A phenylalanine on a surface loop stands out at this site on the target, a STAS/SEC14 domain-containing protein from Clostridium. The binder is a helical miniprotein of 94 residues. Every structure and outcome here is a computer prediction, and nothing is measured in an experiment.

Target sequence: MKIQKKNNMSNYSMEVIGNKAILSSKGMFSKEDAENYIKDFVTFTRSNNTSSLILVIENAELKTSFPDVKPFYEKMSELYINSNFKKKYMLMPESAIAGMQIKKLDEKFFKEIKMISNINEAI

Starting binder: SPRVTPEELDELLGYVADFRASVGRSVAARRRAFLRAFDAFEALVDKHPHLRLESVARVLEIFDDALSSIGRPRLLRRRIEELARAIRQHIAEQ

At the outset, the binder's third helix lies against the target's Phe66 and Met28 and reaches Ala96 and Ile97, while its second helix meets Pro67, Lys70, Ile97 and Met100. Each design is made from, and compared with, the best so far, called the working design. All mutations are in the binder.

## Positions 56, 63 and 67

Q: What do V56M, F63L and L67A do in the third helix?

A: The modelled interaction gets weaker. Val56 rests on the target's Phe66, which Met56 only grazes. Leu67 covers the target's Ala96 and Ile97, whereas Ala67 just brushes Ala96. Position 63 stays marginal to Ile97. Elsewhere, binder Leu60 leaves Met28 and binder Glu61 loses its salt bridge to Lys63. Reduced hydrophobic contact is a plausible cause, though no single mutation can be blamed.

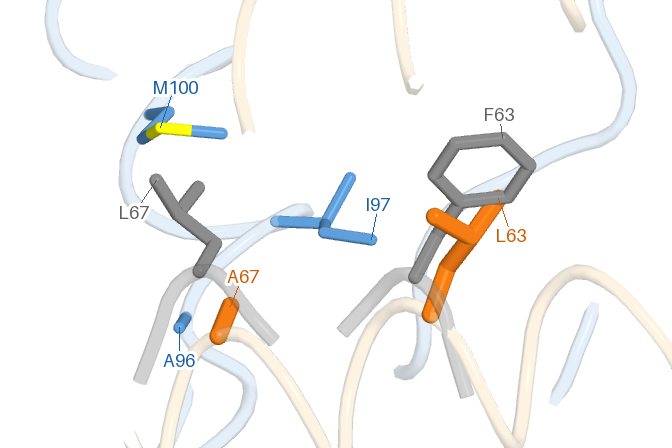
L67A and F63L are shown near Ala96, Ile97 and Met100, with old side chains gray, new ones orange and target residues blue. Throughout, dashed lines are the polar contacts of just the one model drawn; only those that persist from model to model count as bonds in the text.

## Position 53

Q: How does L53M fare in the third helix?

A: It is predicted to be tolerated, with little change. Methionine lies against the target's Phe66 just as leucine does, probably because both are hydrophobic and similar in size. The working design keeps Leu53.

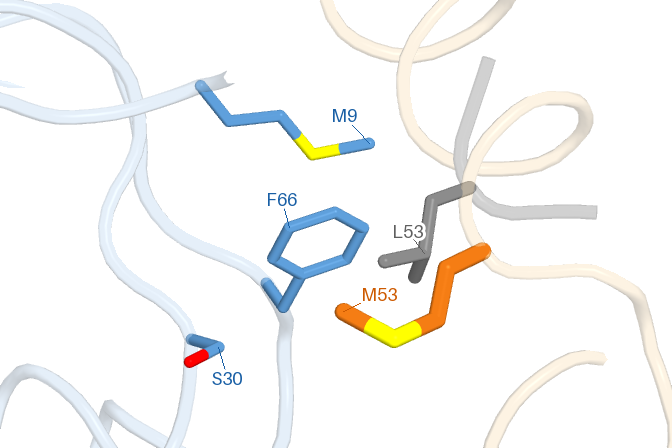
L53M is shown with the target's Met9, Ser30 and Phe66.

## Positions 34, 45 and 68

Q: What follows from F34L and V45I in the second helix, with S68F in the third?

A: Computed binding goes down sharply, and the model cannot place the binder reliably. In the working design, Phe34 meets the target's Ile97 and Met100, Val45 meets Pro67, and Ser68 skims Ala96. Leucine may cover too little surface, or a new ring may crowd Ala96, but these effects cannot be separated.

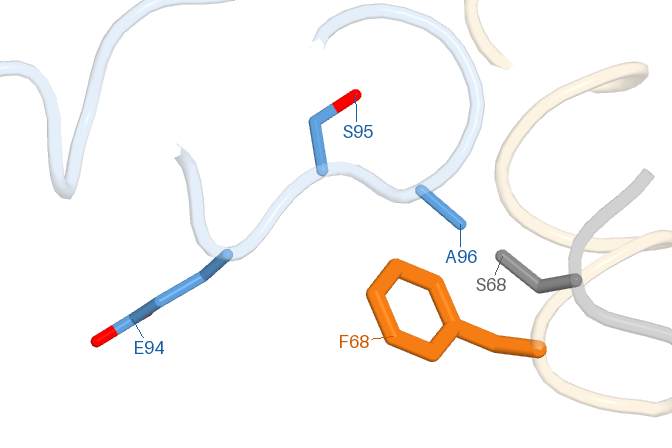
S68F is shown beside the target's Glu94, Ser95 and Ala96.

## Position 64

Q: What happens with D64Y in the third helix?

A: The binder is far less likely to bind, by the model, and has no dependable position. Asp64 hydrogen-bonds to the target's Ser95 and to the backbone of Ala96 and Ile97. A small carboxylate suits the exposed backbone NH groups at the start of a helix, and a bulky tyrosine probably cannot take over that role.

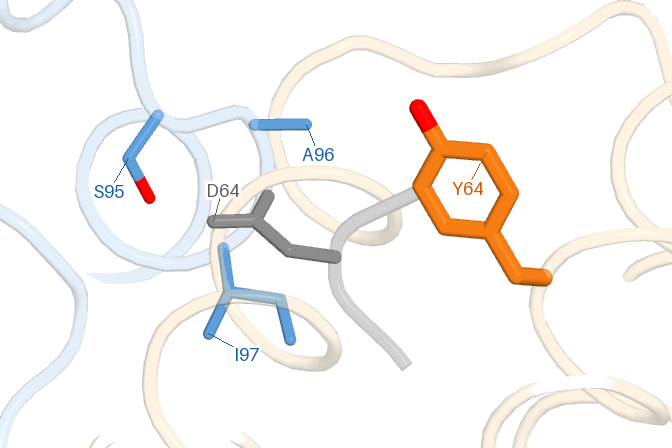
D64Y, laid onto the earlier design's pose, is shown with the target's Ser95, Ala96 and Ile97.

## Position 34

Q: What does F34W bring to the second helix?

A: The modelled interface improves. Tryptophan touches the same target residues as phenylalanine, Ile97 and Met100, so its larger ring probably covers this hydrophobic patch more fully. This becomes the working design.

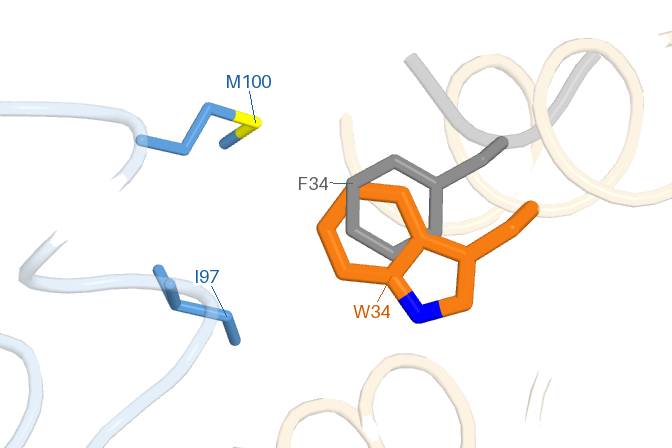
F34W is shown with the target's Ile97 and Met100.

## Position 90

Q: Does H90R, in the fourth helix, make a difference?

A: It is predicted to be very damaging, leaving no trustworthy arrangement of the complex. His90 has no lasting contact with the target, so the contacts do not explain the result.

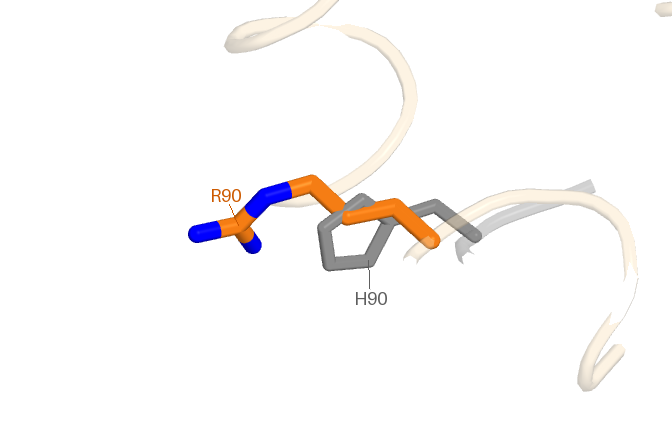
H90R is shown, with no target residue close enough to draw.

## Positions 38, 53 and 57

Q: How do F38L in the second helix and L53I and A57D in the third work together?

A: The modelled interaction gets much weaker, and the binder's placement becomes uncertain. In the working design, Phe38 leans on the target's Ile97, Leu53 on Met9 and Phe66, and Ala57 on Met28 and Phe66. Aspartate would put a charge against a nonpolar surface, which is usually costly, but the two changes of shape may also contribute.

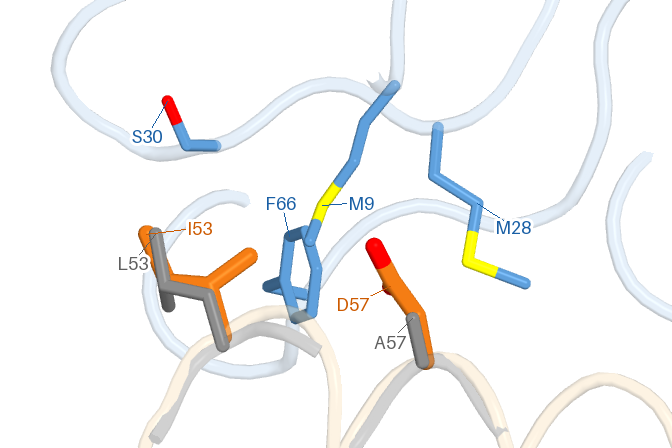
A57D and L53I, laid onto the earlier design's pose, are shown with the target's Met9, Met28, Ser30 and Phe66.

## Position 45

Q: What is the effect of V45L in the second helix?

A: Computed binding goes down. Leucine sits against the target's Pro67, as valine does, so the extra carbon brings no new partner. The contacts offer no clear reason for the decline, and Val45 stays.

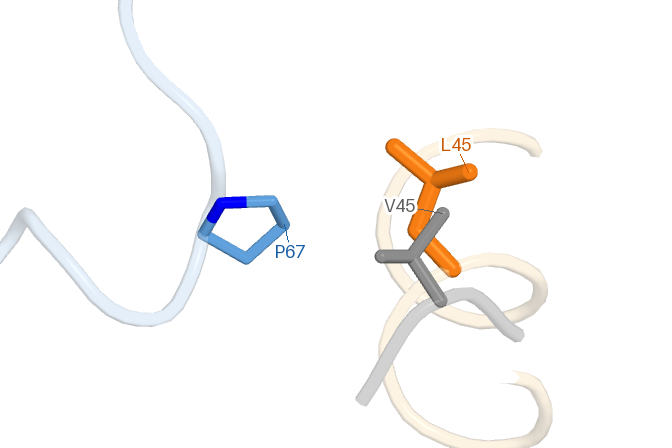
V45L is shown next to the target's Pro67.

## Positions 56, 61 and 64

Q: What comes of V56Q, E61L and D64S along the third helix?

A: The modelled interface deteriorates badly, with no convincing placement. Val56 normally contacts the target's Phe66, Glu61 touches Met28 and pairs with Lys63, and Asp64 hydrogen-bonds to Ser95 and the Ala96 backbone. The mutations make a hydrophobic contact polar and remove both carboxylates. Losing Asp64 is a suspect, given D64Y, but its share is unknown.

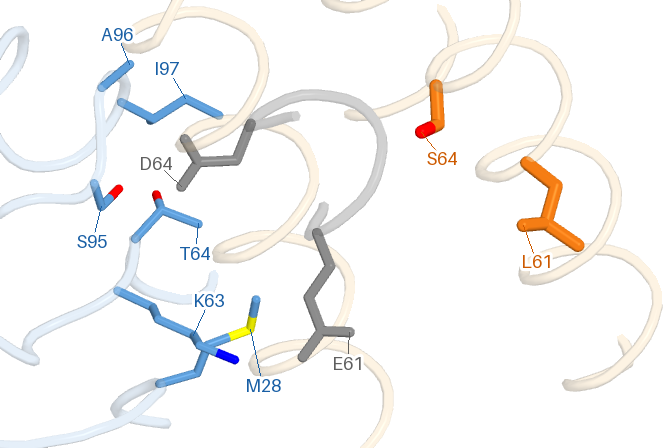
D64S and E61L, laid onto the earlier design's pose, are shown with target residues including Met28, Lys63, Ser95 and Ala96.

## Positions 54, 60 and 61

Q: How does the third helix take E54Y, L60A and E61Q?

A: Binding becomes much less likely, by the model, which settles on no reliable complex. Before the change, Glu54 touches the target's Met9, Leu60 spans Met28, Thr64 and Phe66, and Glu61 pairs with Lys63. Alanine could leave a gap and neutral glutamine cannot form a salt bridge, though the bulky tyrosine may matter too.

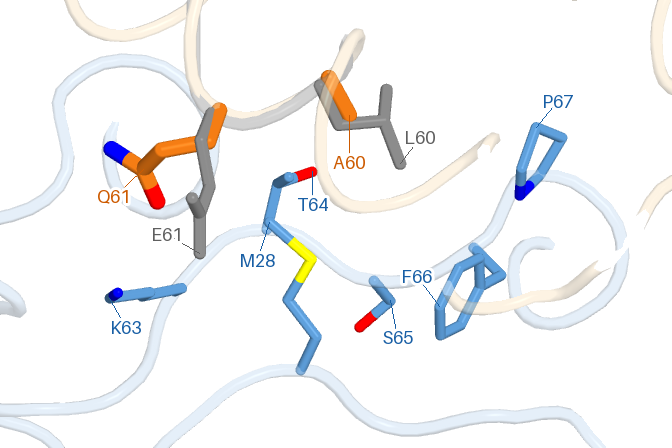
L60A and E61Q, laid onto the earlier design's pose, are shown with target residues including Met28, Lys63, Thr64 and Phe66.

## Position 53 with Trp34

Q: What does L53M do now that the binder carries Trp34?

A: Computed binding falls steeply. Leu53 contacts the target's Met9 and Phe66, while the methionine variant cannot be positioned with any certainty. The same mutation is tolerated in the starting binder, and the contacts do not explain the difference.

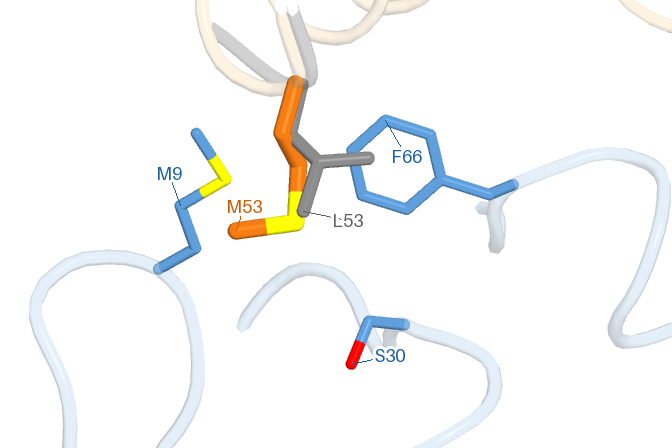
L53M is shown near the target's Met9, Ser30 and Phe66.

## Positions 45, 53 and 61

Q: What happens when V45L and L53M are combined with E61D in the third helix?

A: The modelled interaction gets much stronger, and this becomes the working design. Leu45 reaches the target's Phe66 as well as Pro67. Met53 leaves Phe66 and lies against Met9, Met28 and Ser30. The shorter Asp61 gives up Met28 and the salt bridge, only brushing Lys63.

The neighbors adjust too. Binder Asp46 gains Pro67, Glu54 hydrogen-bonds to Asn8, and Val56 gains Met28, while Ala57 and Leu60 leave Phe66 and Leu60 also leaves Thr64. V45L and L53M each lower computed binding alone in the same background, and E61D is not tested alone, so the gain seems to come from repacking by the combination.

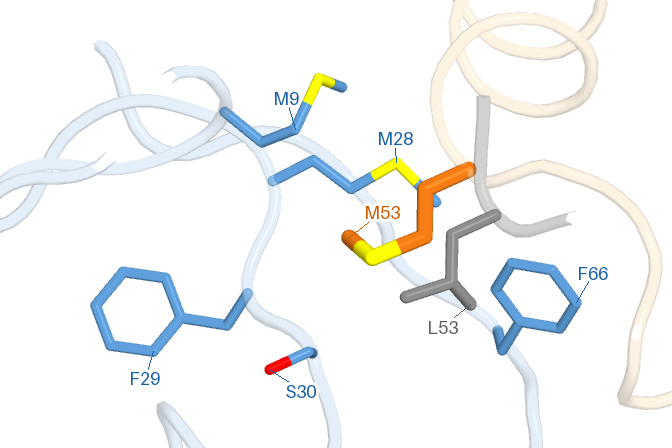
L53M is shown among the target's Met9, Met28, Phe29, Ser30 and Phe66.

## Positions 42, 81 and 90

Q: What results from E42Y in the second helix, with E81R and H90R in the fourth?

A: Computed binding stays about level. Glu42 touches the target's Pro67 and forms a salt bridge with Lys70. Tyrosine loses that bridge but keeps Pro67, adds Thr64 and hydrogen-bonds to the Ser65 backbone, which may compensate. Positions 81 and 90 make no stable target contact before or after, and H90R does not repeat its earlier effect in this setting. The working design is unchanged.

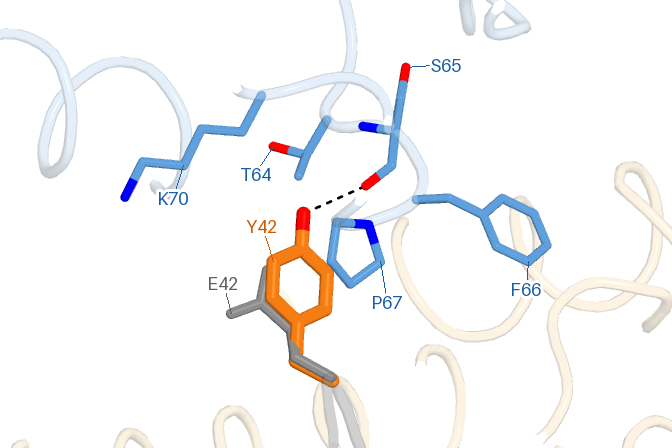
E42Y is shown with the target's Thr64, Ser65, Phe66, Pro67 and Lys70.

## Positions 38, 42 and 57

Q: Where do F38L, E42S and A57L lead?

A: Together they are predicted to be highly damaging, and the complex loses any well-defined arrangement. Phe38 normally meets the target's Ile97, Glu42 meets Pro67 and Lys70, and Ala57 lightly touches Met9 and Met28. Smaller side chains in the second helix may lose contact, while leucine may crowd the third. Both designs containing F38L fare poorly, but neither isolates it.

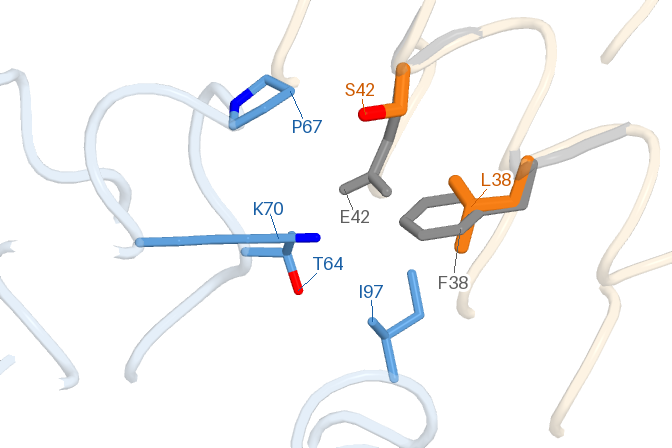
E42S and F38L, laid onto the earlier design's pose, are shown with the target's Thr64, Pro67, Lys70 and Ile97.

## Position 3

Q: What does R3P do in the binder's opening loop?

A: The modelled interface deteriorates markedly. Neither arginine nor proline holds a contact with the target. Farther away, binder Leu67 loses the target's Ile97 and binder Leu60 gains Thr64. This suggests an indirect shift, though the contacts do not show its cause.

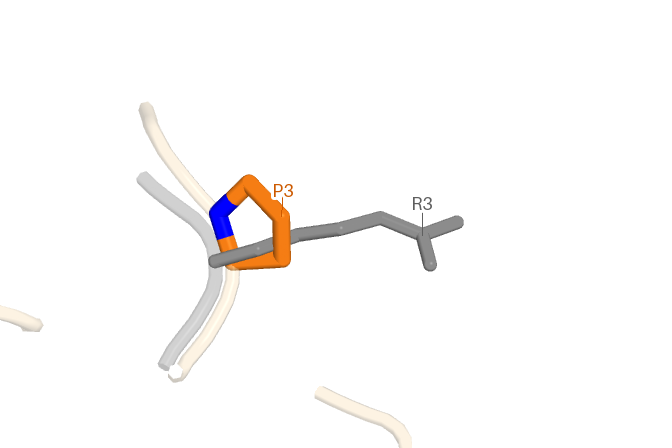
R3P is shown, with no target residue within drawing range.

## Position 42

Q: How does E42P fare in the second helix?

A: Computed binding drops a long way. Proline still touches the target's Pro67 but cannot pair with Lys70. Binder Leu45 also loses Pro67, while Leu60 picks up Met28 and Thr64. Since the Tyr42 design holds level without the salt bridge, proline's tendency to distort a helix is a likelier cause than the lost charge alone.

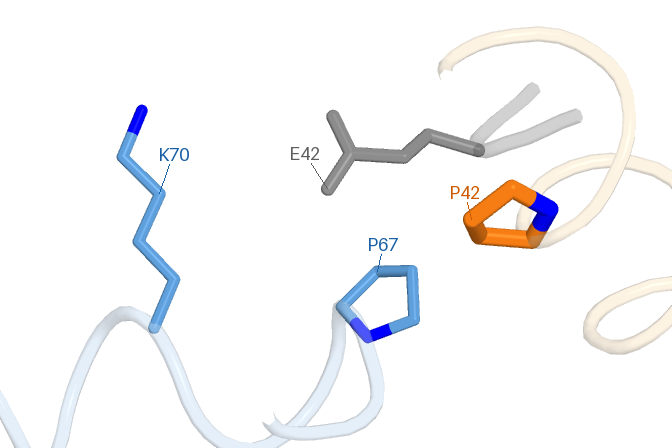
E42P is shown with the target's Pro67 and Lys70.

## Positions 51, 54 and 63

Q: What about L51I in the loop before the third helix, with E54L and F63Y in that helix?

A: The modelled interaction weakens greatly, and no credible placement emerges. In the working design, Leu51 rests on the target's Phe66, Glu54 hydrogen-bonds to Asn8 and touches Met9, and Phe63 grazes Ile97. Leucine cannot make that side-chain hydrogen bond, isoleucine branches differently, and tyrosine adds a polar group near a nonpolar residue. Any of these could contribute.

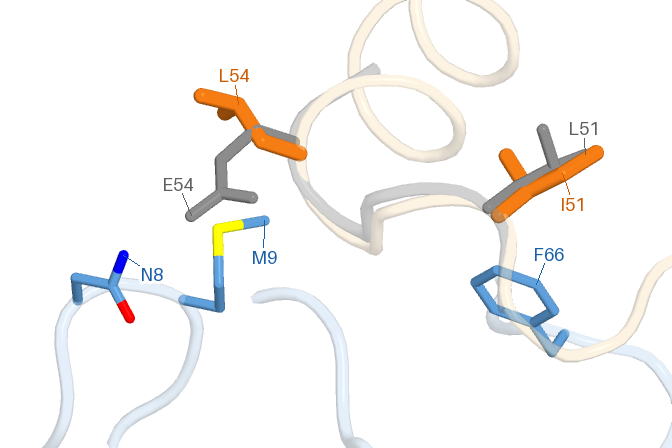
E54L and L51I, laid onto the earlier design's pose, are shown with the target's Asn8, Met9 and Phe66.

## The resulting binder

The best design carries F34W, V45L, L53M and E61D. By the model, it is far more likely to bind than the starting binder, and its interface is predicted with confidence.

Final binder: SPRVTPEELDELLGYVADFRASVGRSVAARRRAWLRAFDAFEALLDKHPHLRMESVARVLDIFDDALSSIGRPRLLRRRIEELARAIRQHIAEQ

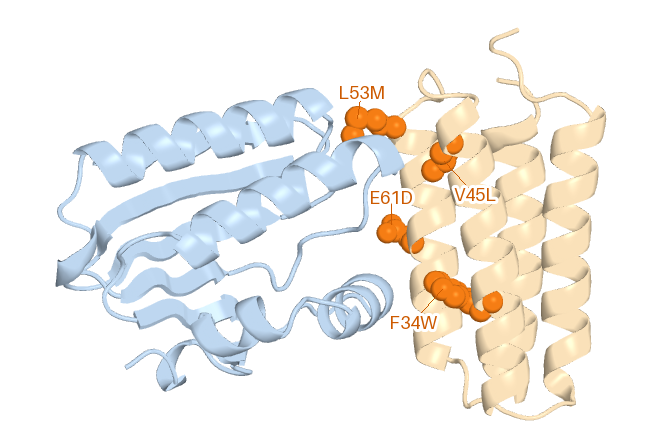
The whole final complex is shown with the target pale blue, the binder pale orange and the side chains that differ from the start as orange spheres.

## What this target wants

The predictions favor hydrophobic cover over two target patches. At Ile97 and Met100, they prefer tryptophan to phenylalanine at binder position 34, with Phe38 also on Ile97 and Leu67 on Ala96 and Ile97. Around Phe66, Pro67 and Met28, they favor the flexible and aliphatic side chains of binder Leu45, Leu51, Met53 and Val56. Leu45 and Met53 are predicted to be advantageous only as a set with Asp61.

Among polar contacts, the predictions favor keeping the small carboxylate of binder Asp64 against the target's Ser95 and Ala96 backbone. Binder Glu54 adds a hydrogen bond to Asn8, though its value is not isolated. Salt bridges appear more negotiable: the best design lacks the one to Lys63, and a design with tyrosine at position 42 manages without the one to Lys70.

The predictions argue against tyrosine at position 64 and proline at positions 3 and 42. Less certainly, because these changes come in groups, they disfavor shrinking Phe38, Leu60 or Leu67, or placing charge or bulk at position 57. Even a conservative or distant mutation can change its predicted effect with the rest of the sequence, so each is best judged in the binder that will carry it.